# A minibinder against a MarR family regulator

A tryptophan on a target loop marks one end of this site, which runs across an aromatic patch to a cluster of lysines and arginines. The target is a DNA-binding MarR family transcriptional regulator from Hyphomicrobiales, and the binder is a helical, 81-residue protein. All structures and binding effects here are model predictions, and experiments might show otherwise.

Target sequence: MENSDKPTLPFQSKAEWPFYWITRVSARYTFEMDRLLKQQGLDVSRWRVLSSLREHGNLSVSEIAEFCILKLNTTTKIVQRMAAEGLVKTRVSPSDARVTEVSLTEAGAEAGLKAAKTASRVFERTFTDISEDDLRRVNQVLEEIFERLA

Starting binder sequence: NKNLSLDEKMEILIKAFVKMVQKKQDLYDYILSKYYDDDDDDDDDDDDDDDNYSDLMDALPQKFQRMDREFDDLWDEVMYN

Predicted complex (target, then binder):
């Protein structure tokens, strides 16, 4: 009858634990995007690099690694492969020879745009019937959690 | 053992969850590293790496689903036993 002031533990059901859903949603989105991107000759790693460069323009390899949440060594090799494929170009920074700057080629920009359209379709399908207010609240909560884990 | 406190149950489940998430990340990172790495030895069977990468990546969703089911089963056993 009364349950006032008792904490509602997120642990009575695994579905009440936010990290249960956060990790599963993230993985399912990654795999769905990978499946669709293969049809475009891409994969999730190339897509993340293209997306970061589309949003930010020039980035160093270390900045790409941070945005993509990848190890620096792995990111360097991804960028080198993408440069060999003509999707990005690299240059040593004029102000710091230890920094490699990365930018999109015309082909990379085209591939990035195509991948972004695919991502937009997945977003629209995923958030069908989710109100703008609910989405805003979800983003607010997730951003706060992200900052508290820093 | 079967009469664990809620705190003890949650400690078991949180540890298992963190371990599962790390194992998923390590598996994904391993696949990417293998695919994008140049081998230290130049005479390795490198032609097979592309086939192995595609097979590993195609199987990855099922491996993750199995890990998720194992965690779900552990949760039910810990919380309801």
């Amino acid at each position: 009858m009364e349950n006032s002031d008792k904490p509602t533990l997120p642990f009575q059901s695994k579905a009440e634990w936010p990290f249960y859903w956060i990790t599963r949603v993230s993985a399912r989105y990654t795999f769905e995007m990978d499946r669709l991107l293969k049809q475009q000759g891409l994969d999730v790693s190339r897509w993340r690099v293209l997306s970061s460069l589309r949003e930010h323009g020039n980035l160093s390899v270390s900045e790409i690694a941070e945005f993509c949440i990848l190890k620096l060594n792995t990111t360097t090799k991804i960028v080198q492969r993408m440069a060999a494929e003509g999707l990005v170009k690299t240059r040593v920074s004029p102000s710091d020879a230890r920094v490699t700057e990365v930018s999109l080629t015309e082909a990379g920009a085209e591939a990035g745009l195509k991948a972004a359209k695919t991502a937009s379709r997945v977003f629209e399908r995923t958030f069908t019937d989710i109100s703008e207010d609910d989405l805003r609240r979800v983003n607010q909560v997730l951003e706060e959690i992200f900052e508290r884990l820093a | 053992n079967k009469n664990l406190s809620l705190d003890e149950k949650m400690e078991i489940l949180i540890k298992a969850f963190v371990k599962m998430v790390q194992k998923k990340q390590d598996l994904y990172d391993y696949i990417l590293s293998k695919y994008y790495d140049d081998d230290d030895d130049d005479d390795d069977d490198d032609d097979d790496d592309d086939d192995n990468y595609s097979d590993l990546m195609d199987a990855l969703p099922q491996k993750f689903q199995r890990m998720d089911r194992e965690f779900d089963d552990l949760w039910d056993e810990v919380m309801y036993n």

Each trial mutated the binder and was compared with the parent sequence, the best design up to that point.

## Phe17Thr, Val21Ile, Leu32Phe and Met79Ala

This variant was predicted to perform worse than the parent sequence and was dropped. It could not be placed reliably on the target. Phe17, on the binder's first helix, had rested against target Trp17, Phe19, Tyr20 and Thr23, a surface threonine probably cannot cover. The other three positions had made only glancing contact.

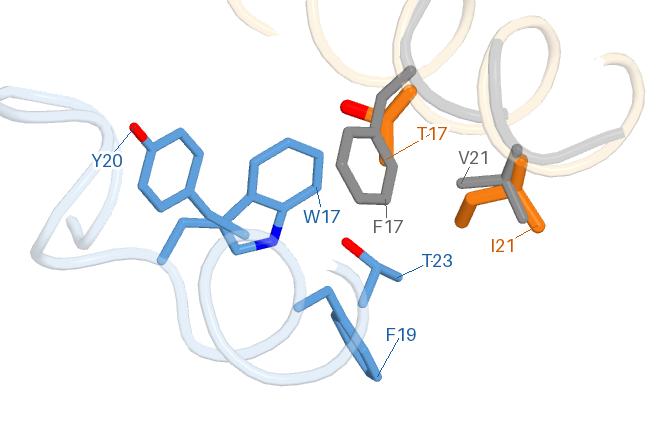
Phe17Thr and Val21Ile overlaid on the earlier pose near target Trp17, Phe19, Tyr20 and Thr23, with old side chains gray, new ones orange and target residues blue. The close-ups each come from a single predicted structure, whose polar contacts are dashed; the description keeps to bonds found in a majority of the models.

## Tyr36Glu, Met57Ser and Phe64Ile

After these mutations, predicted affinity was far lower, the pose was uncertain, and the parent stayed. Tyr36 had hydrogen-bonded to target Asp43 and Arg46 and packed against Arg46, Lys77, Ile78 and Arg81. Glutamate suits those positive charges but lacks the ring. Third-helix Phe64 had covered target Ala27 and Phe31, so its loss may also have mattered.

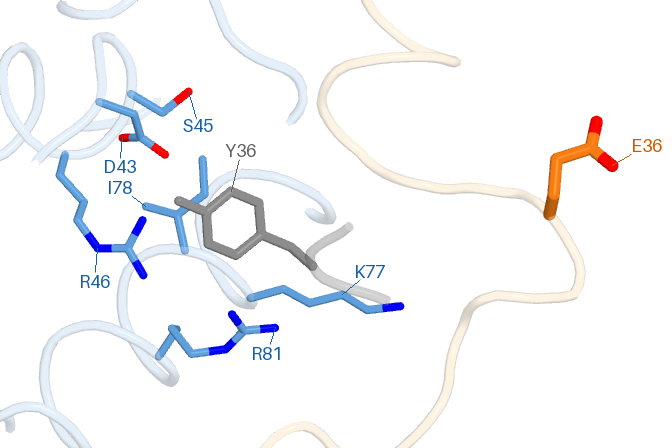
Tyr36Glu overlaid on the earlier pose near target Asp43, Arg46, Lys77 and Arg81.

## Ile14Val, Leu32Gln, Asp58Val and Phe64Ala

The modelled binder underperformed the parent and was discarded, with no dependable pose. The mutations shortened side chains facing target Trp17 and Phe31, made Leu32 polar and removed the charge that paired Asp58 with target Lys38. Any of these could have contributed.

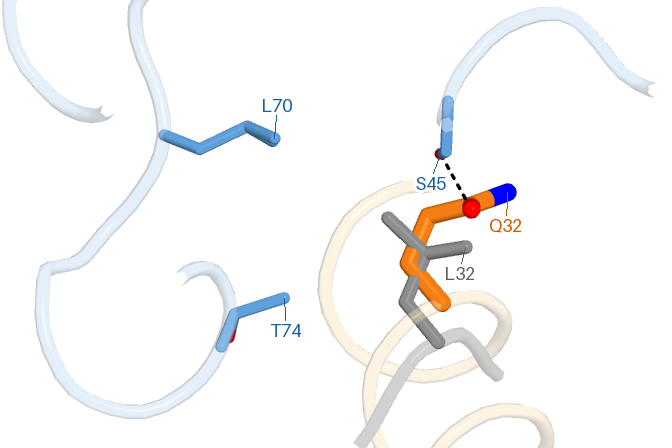
Leu32Gln near target Ser45, Leu70 and Thr74.

## Met10Gln, Leu60Tyr and Phe64Val

With these in place, the binder was expected to bind worse, and they were dropped. Its placement was unresolved. Met10 had touched target Phe11, while Leu60 and Phe64 shared target Phe31. Enlarging one of that pair and shrinking the other may have spoiled the fit.

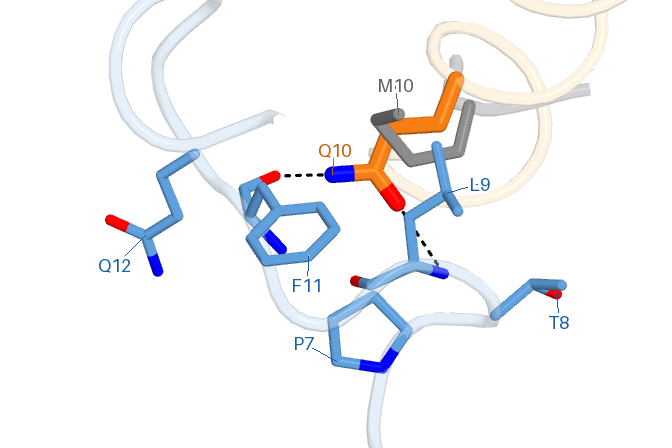
Met10Gln near target Leu9, Phe11 and Gln12.

## Asp72Glu

The variant's predicted grip was about as tight as before, so Asp72 stayed. The longer acid, on the third helix, preserved the hydrogen bond to target Tyr20 and the salt bridge to Arg24, suggesting that either length can reach these partners.

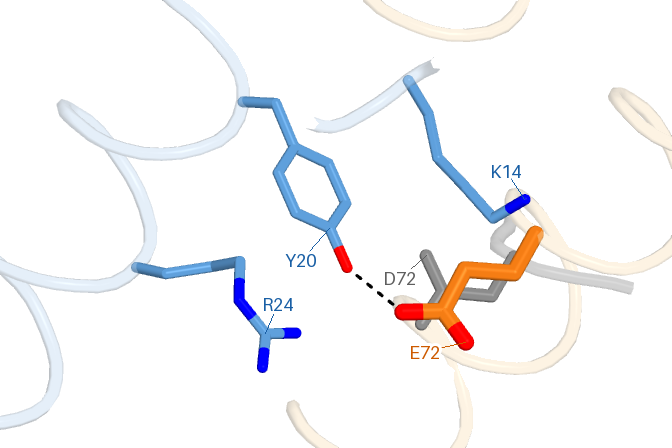
Asp72Glu near target Lys14, Tyr20 and Arg24.

## Tyr53Ser

Applied to the parent, Tyr53Ser favored predicted binding and was carried forward. Serine gave up a hydrogen bond to target Asp43 and made no lasting contact itself. Elsewhere, binder Gln25 and Asp29 gained hydrogen bonds to the backbone of target Ile69 and Lys71, and binder Tyr28 met Leu70. Removing the bulky ring may have let the first helix settle against that loop.

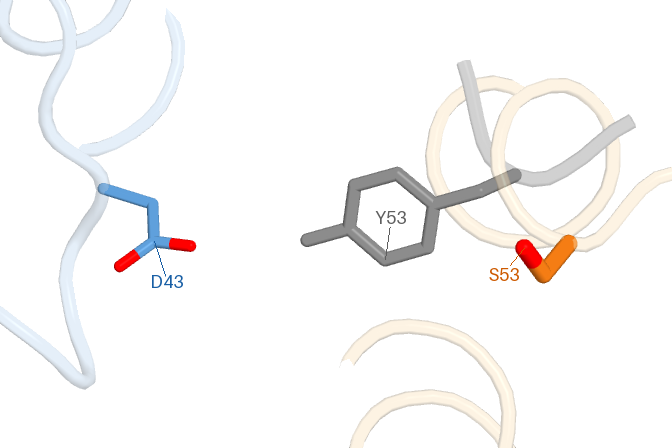
Tyr53Ser near target Asp43.

## Asp29Glu

The Asp29Glu variant performed on par with the parent in the model and was not kept. Glutamate retained the hydrogen bonds to target Thr74 and the Lys71 backbone, so its extra length apparently offered little.

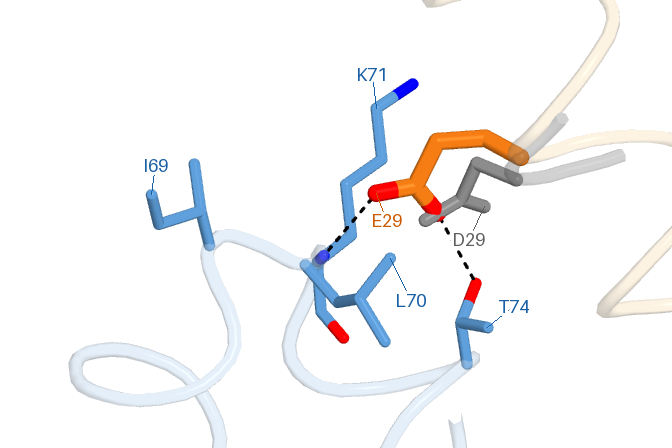
Asp29Glu near target Leu70, Lys71 and Thr74.

## Phe17Ile, Ser33Ala, Tyr36Leu and Phe71Ile

After these mutations, computed affinity was far lower, no reliable pose emerged, and the parent stayed. Three aromatic rings disappeared together, along with the hydroxyls through which Ser33 bonded to target Lys77 and Tyr36 to target Asp43 and Arg46. Purely aliphatic replacements cannot make those bonds, which may explain part of the loss.

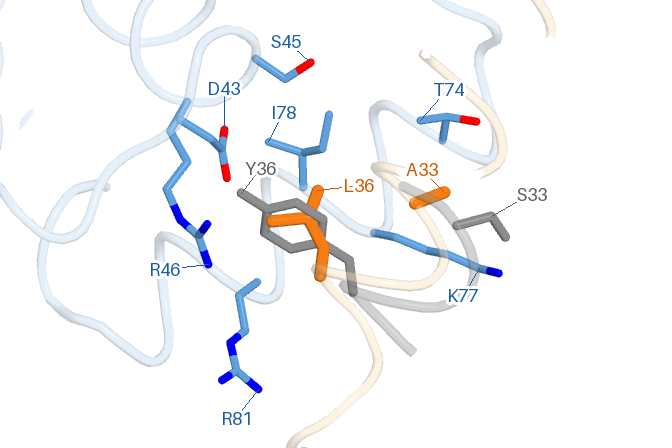
Tyr36Leu and Ser33Ala near target Asp43, Arg46, Thr74 and Lys77.

## Asp7Glu

The modelled binder performed like the parent, which was retained. Asp7, early in the first helix, had only grazed target Pro7 and Leu9, and glutamate found no steady partner.

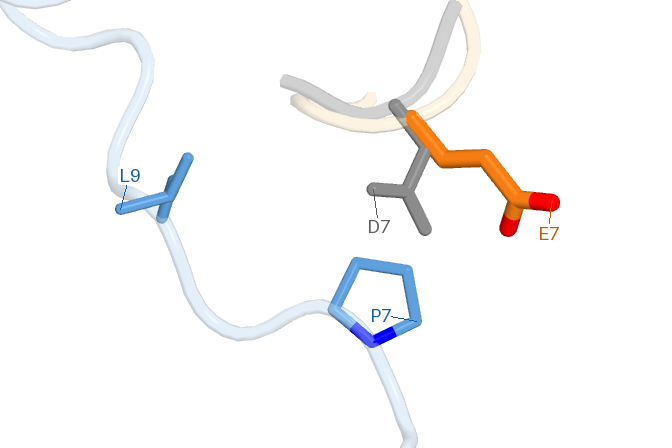
Asp7Glu near target Pro7 and Leu9.

## Phe17Tyr, Tyr36Glu and Asp58His

With this set, the binder was expected to bind far worse, and it was discarded. The pose was again uncertain. Losing the Tyr36 network is a plausible cause, although the set also put a hydroxyl into the aromatic patch at target Trp17 and removed the acid facing target Lys38.

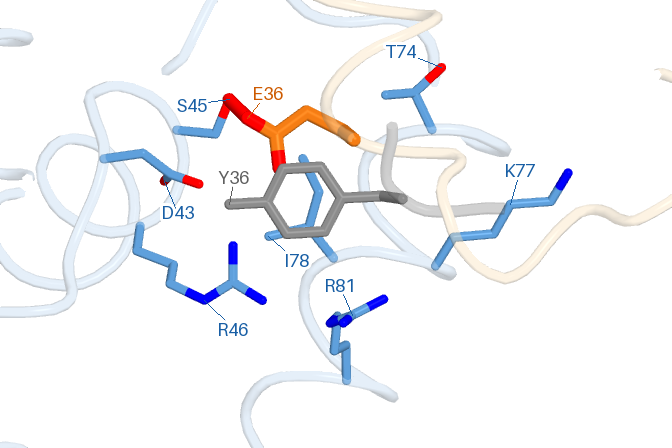
Tyr36Glu near target Asp43, Arg46, Lys77 and Arg81.

## Asp39Glu

The predicted grip was essentially no tighter or looser, and Asp39 stayed. Neither acid at this second-helix position made sustained contact with the target.

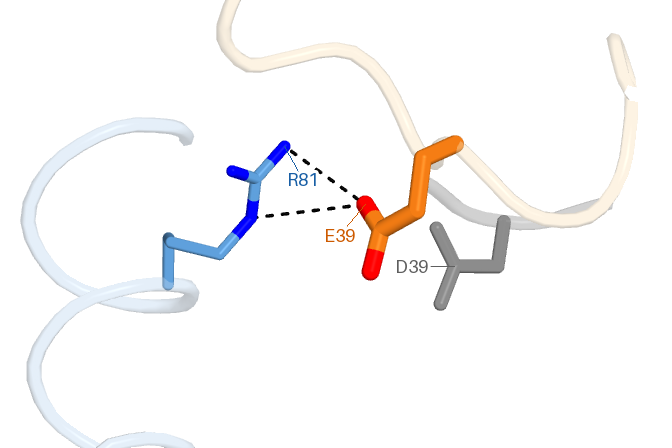
Asp39Glu near target Arg81.

## Asp26His, Leu60Ile and Asp72Gln

These mutations strongly disfavored predicted binding and were dropped, leaving no trustworthy pose. Asp72 had formed a salt bridge with target Arg24. Since glutamate was tolerated there, losing the charge is one possible cause. Branched isoleucine may also have fitted target Phe31 poorly, whereas Asp26 had only brushed target Lys71.

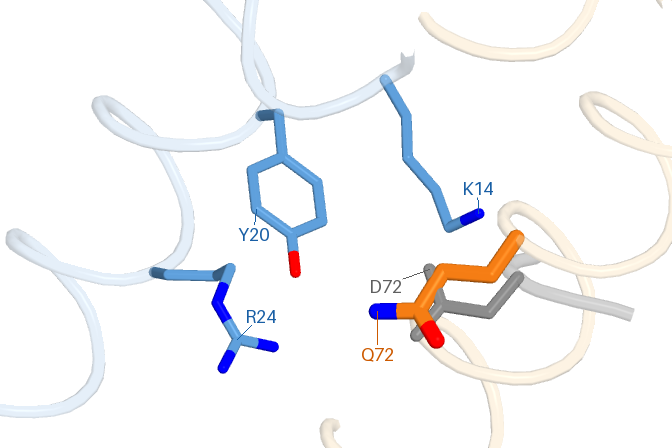
Asp72Gln near target Lys14, Tyr20 and Arg24.

## Met10Gln, Glu11Ala, Ser33Asp and Phe71Trp

This variant was predicted to perform better and became the parent. Phe71 had scarcely reached target Trp17, but the larger tryptophan packed against Lys14, Trp17 and Tyr20. Asp33 turned a hydrogen bond with target Lys77 into a salt bridge. Position 10 shifted from target Leu9 to Phe11, and position 11 remained out of contact.

The added packing and charge pairing plausibly outweighed the loss of the loop contacts gained with Tyr53Ser, though no mutation was isolated.

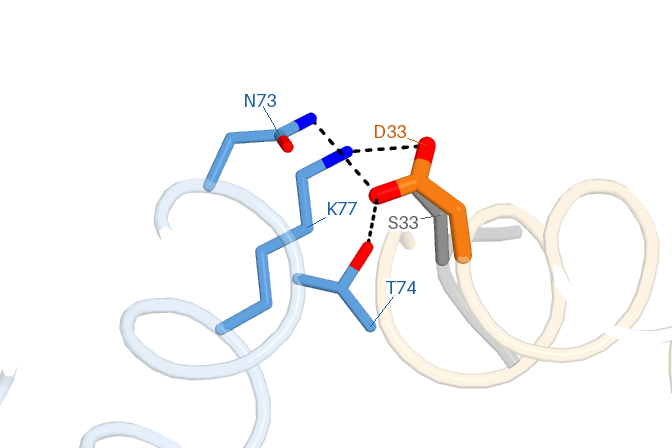
Ser33Asp near target Asn73, Thr74 and Lys77.

## Ser54Asp

After Ser54Asp, predicted affinity was about the same, and serine stayed. Neither side chain engaged the target from this third-helix position. A salt bridge between binder Asp37 and target Lys77 disappeared without evident cost.

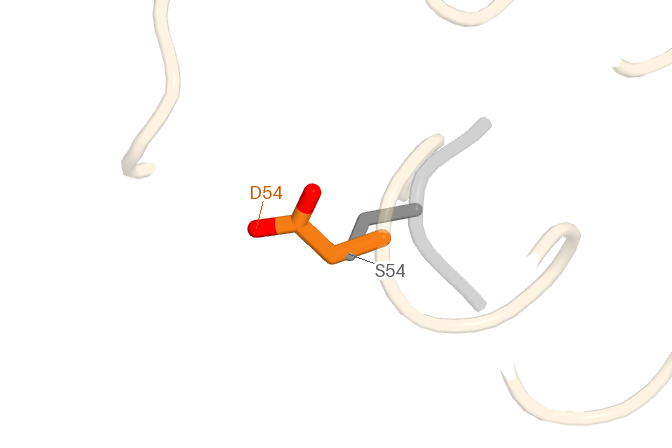
Ser54Asp, with no target residue close enough to be drawn.

## Phe17His, Gln25Phe and Pro61Trp

The modelled binder outperformed the parent and replaced it. Pro61 had touched only target Phe31, while tryptophan spread across Ala27, Arg28 and Phe31. Replacing proline may also have steadied the third helix. Phe25 met target Ile69, where glutamine had no stable contact, and binder Tyr28 and Asp29 gained packing against target Leu70.

His17 kept target Trp17 and Thr23 but lost Phe19 and Tyr20, so it may simply have been tolerated. The salt bridge from Asp58 to target Lys38 also vanished. The gain belongs to the set as a whole.

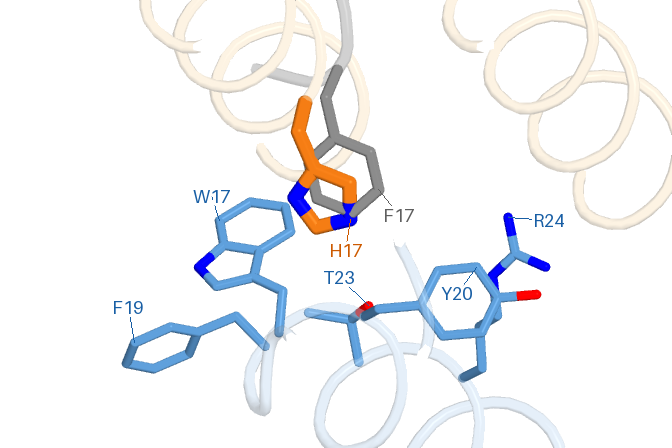
Phe17His near target Trp17, Phe19, Tyr20 and Thr23.

## Tyr28Phe, Asp49Lys and Trp75Phe

With these in place, the binder was expected to bind about the same, and the parent stayed. Phe28 kept the packing against target Thr30 and Leu70, suggesting the hydroxyl was dispensable. Phe75 held target Phe11, Ser13 and Lys14, while binder Met79 took over Gln12. Lys49 brought positive charge near target Arg81, and binder Asp68 lost its salt bridge to Arg24, yet the outcome hardly moved.

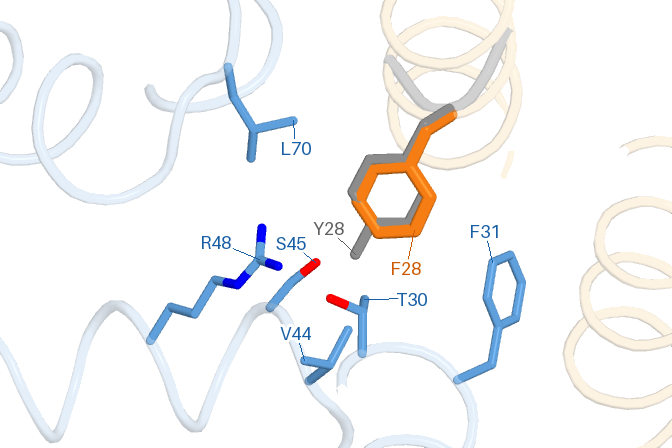
Tyr28Phe near target Thr30 and Leu70.

## The final design

The best design carried Met10Gln, Glu11Ala, Phe17His, Gln25Phe, Ser33Asp, Tyr53Ser, Pro61Trp and Phe71Trp. It was predicted to bind far better than the starting binder, with a confidently modelled interface.

Final binder sequence: NKNLSLDEKQAILIKAHVKMVQKKFDLYDYILDKYYDDDDDDDDDDDDDDDNSSDLMDALWQKFQRMDREWDDLWDEVMYN

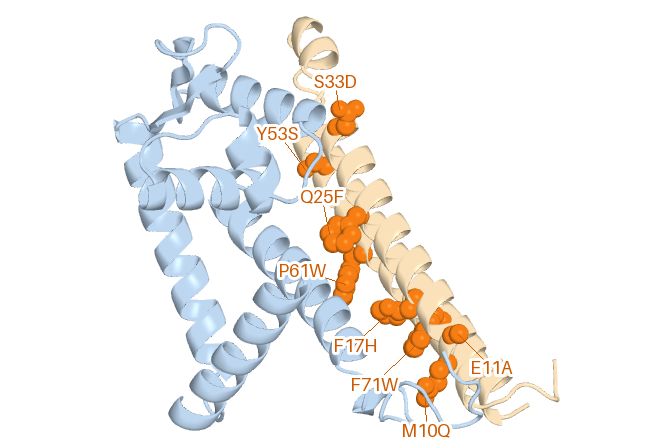
The final complex, with the target pale blue, the binder pale orange and side chains that differ from the start as orange spheres.

## What the target wants

The predictions favor broad hydrophobic and aromatic coverage. Binder Ile14, His17, Trp71 and Trp75 covered the region around target Trp17. Met57, Leu60, Trp61 and Phe64 surrounded target Phe31, and Phe25, Tyr28 and Leu32 lay against target Ile69 and Leu70.

They also favor acids at specific polar sites: binder positions 68 and 72 for target Arg24, 33 for Lys77, 41 for Arg81, and 29 for Thr74 and the Lys71 backbone. Binder Tyr36 supplied both packing and hydrogen bonds around target Asp43 and Arg46, while position 53 did better with serine than tyrosine.

The changes to avoid are replacing Tyr36, shrinking Phe64, putting a non-aromatic residue at 17 and neutralizing Asp72, although each was tested only alongside other mutations. Lengthening aspartate to glutamate brought no predicted gain wherever it was tried.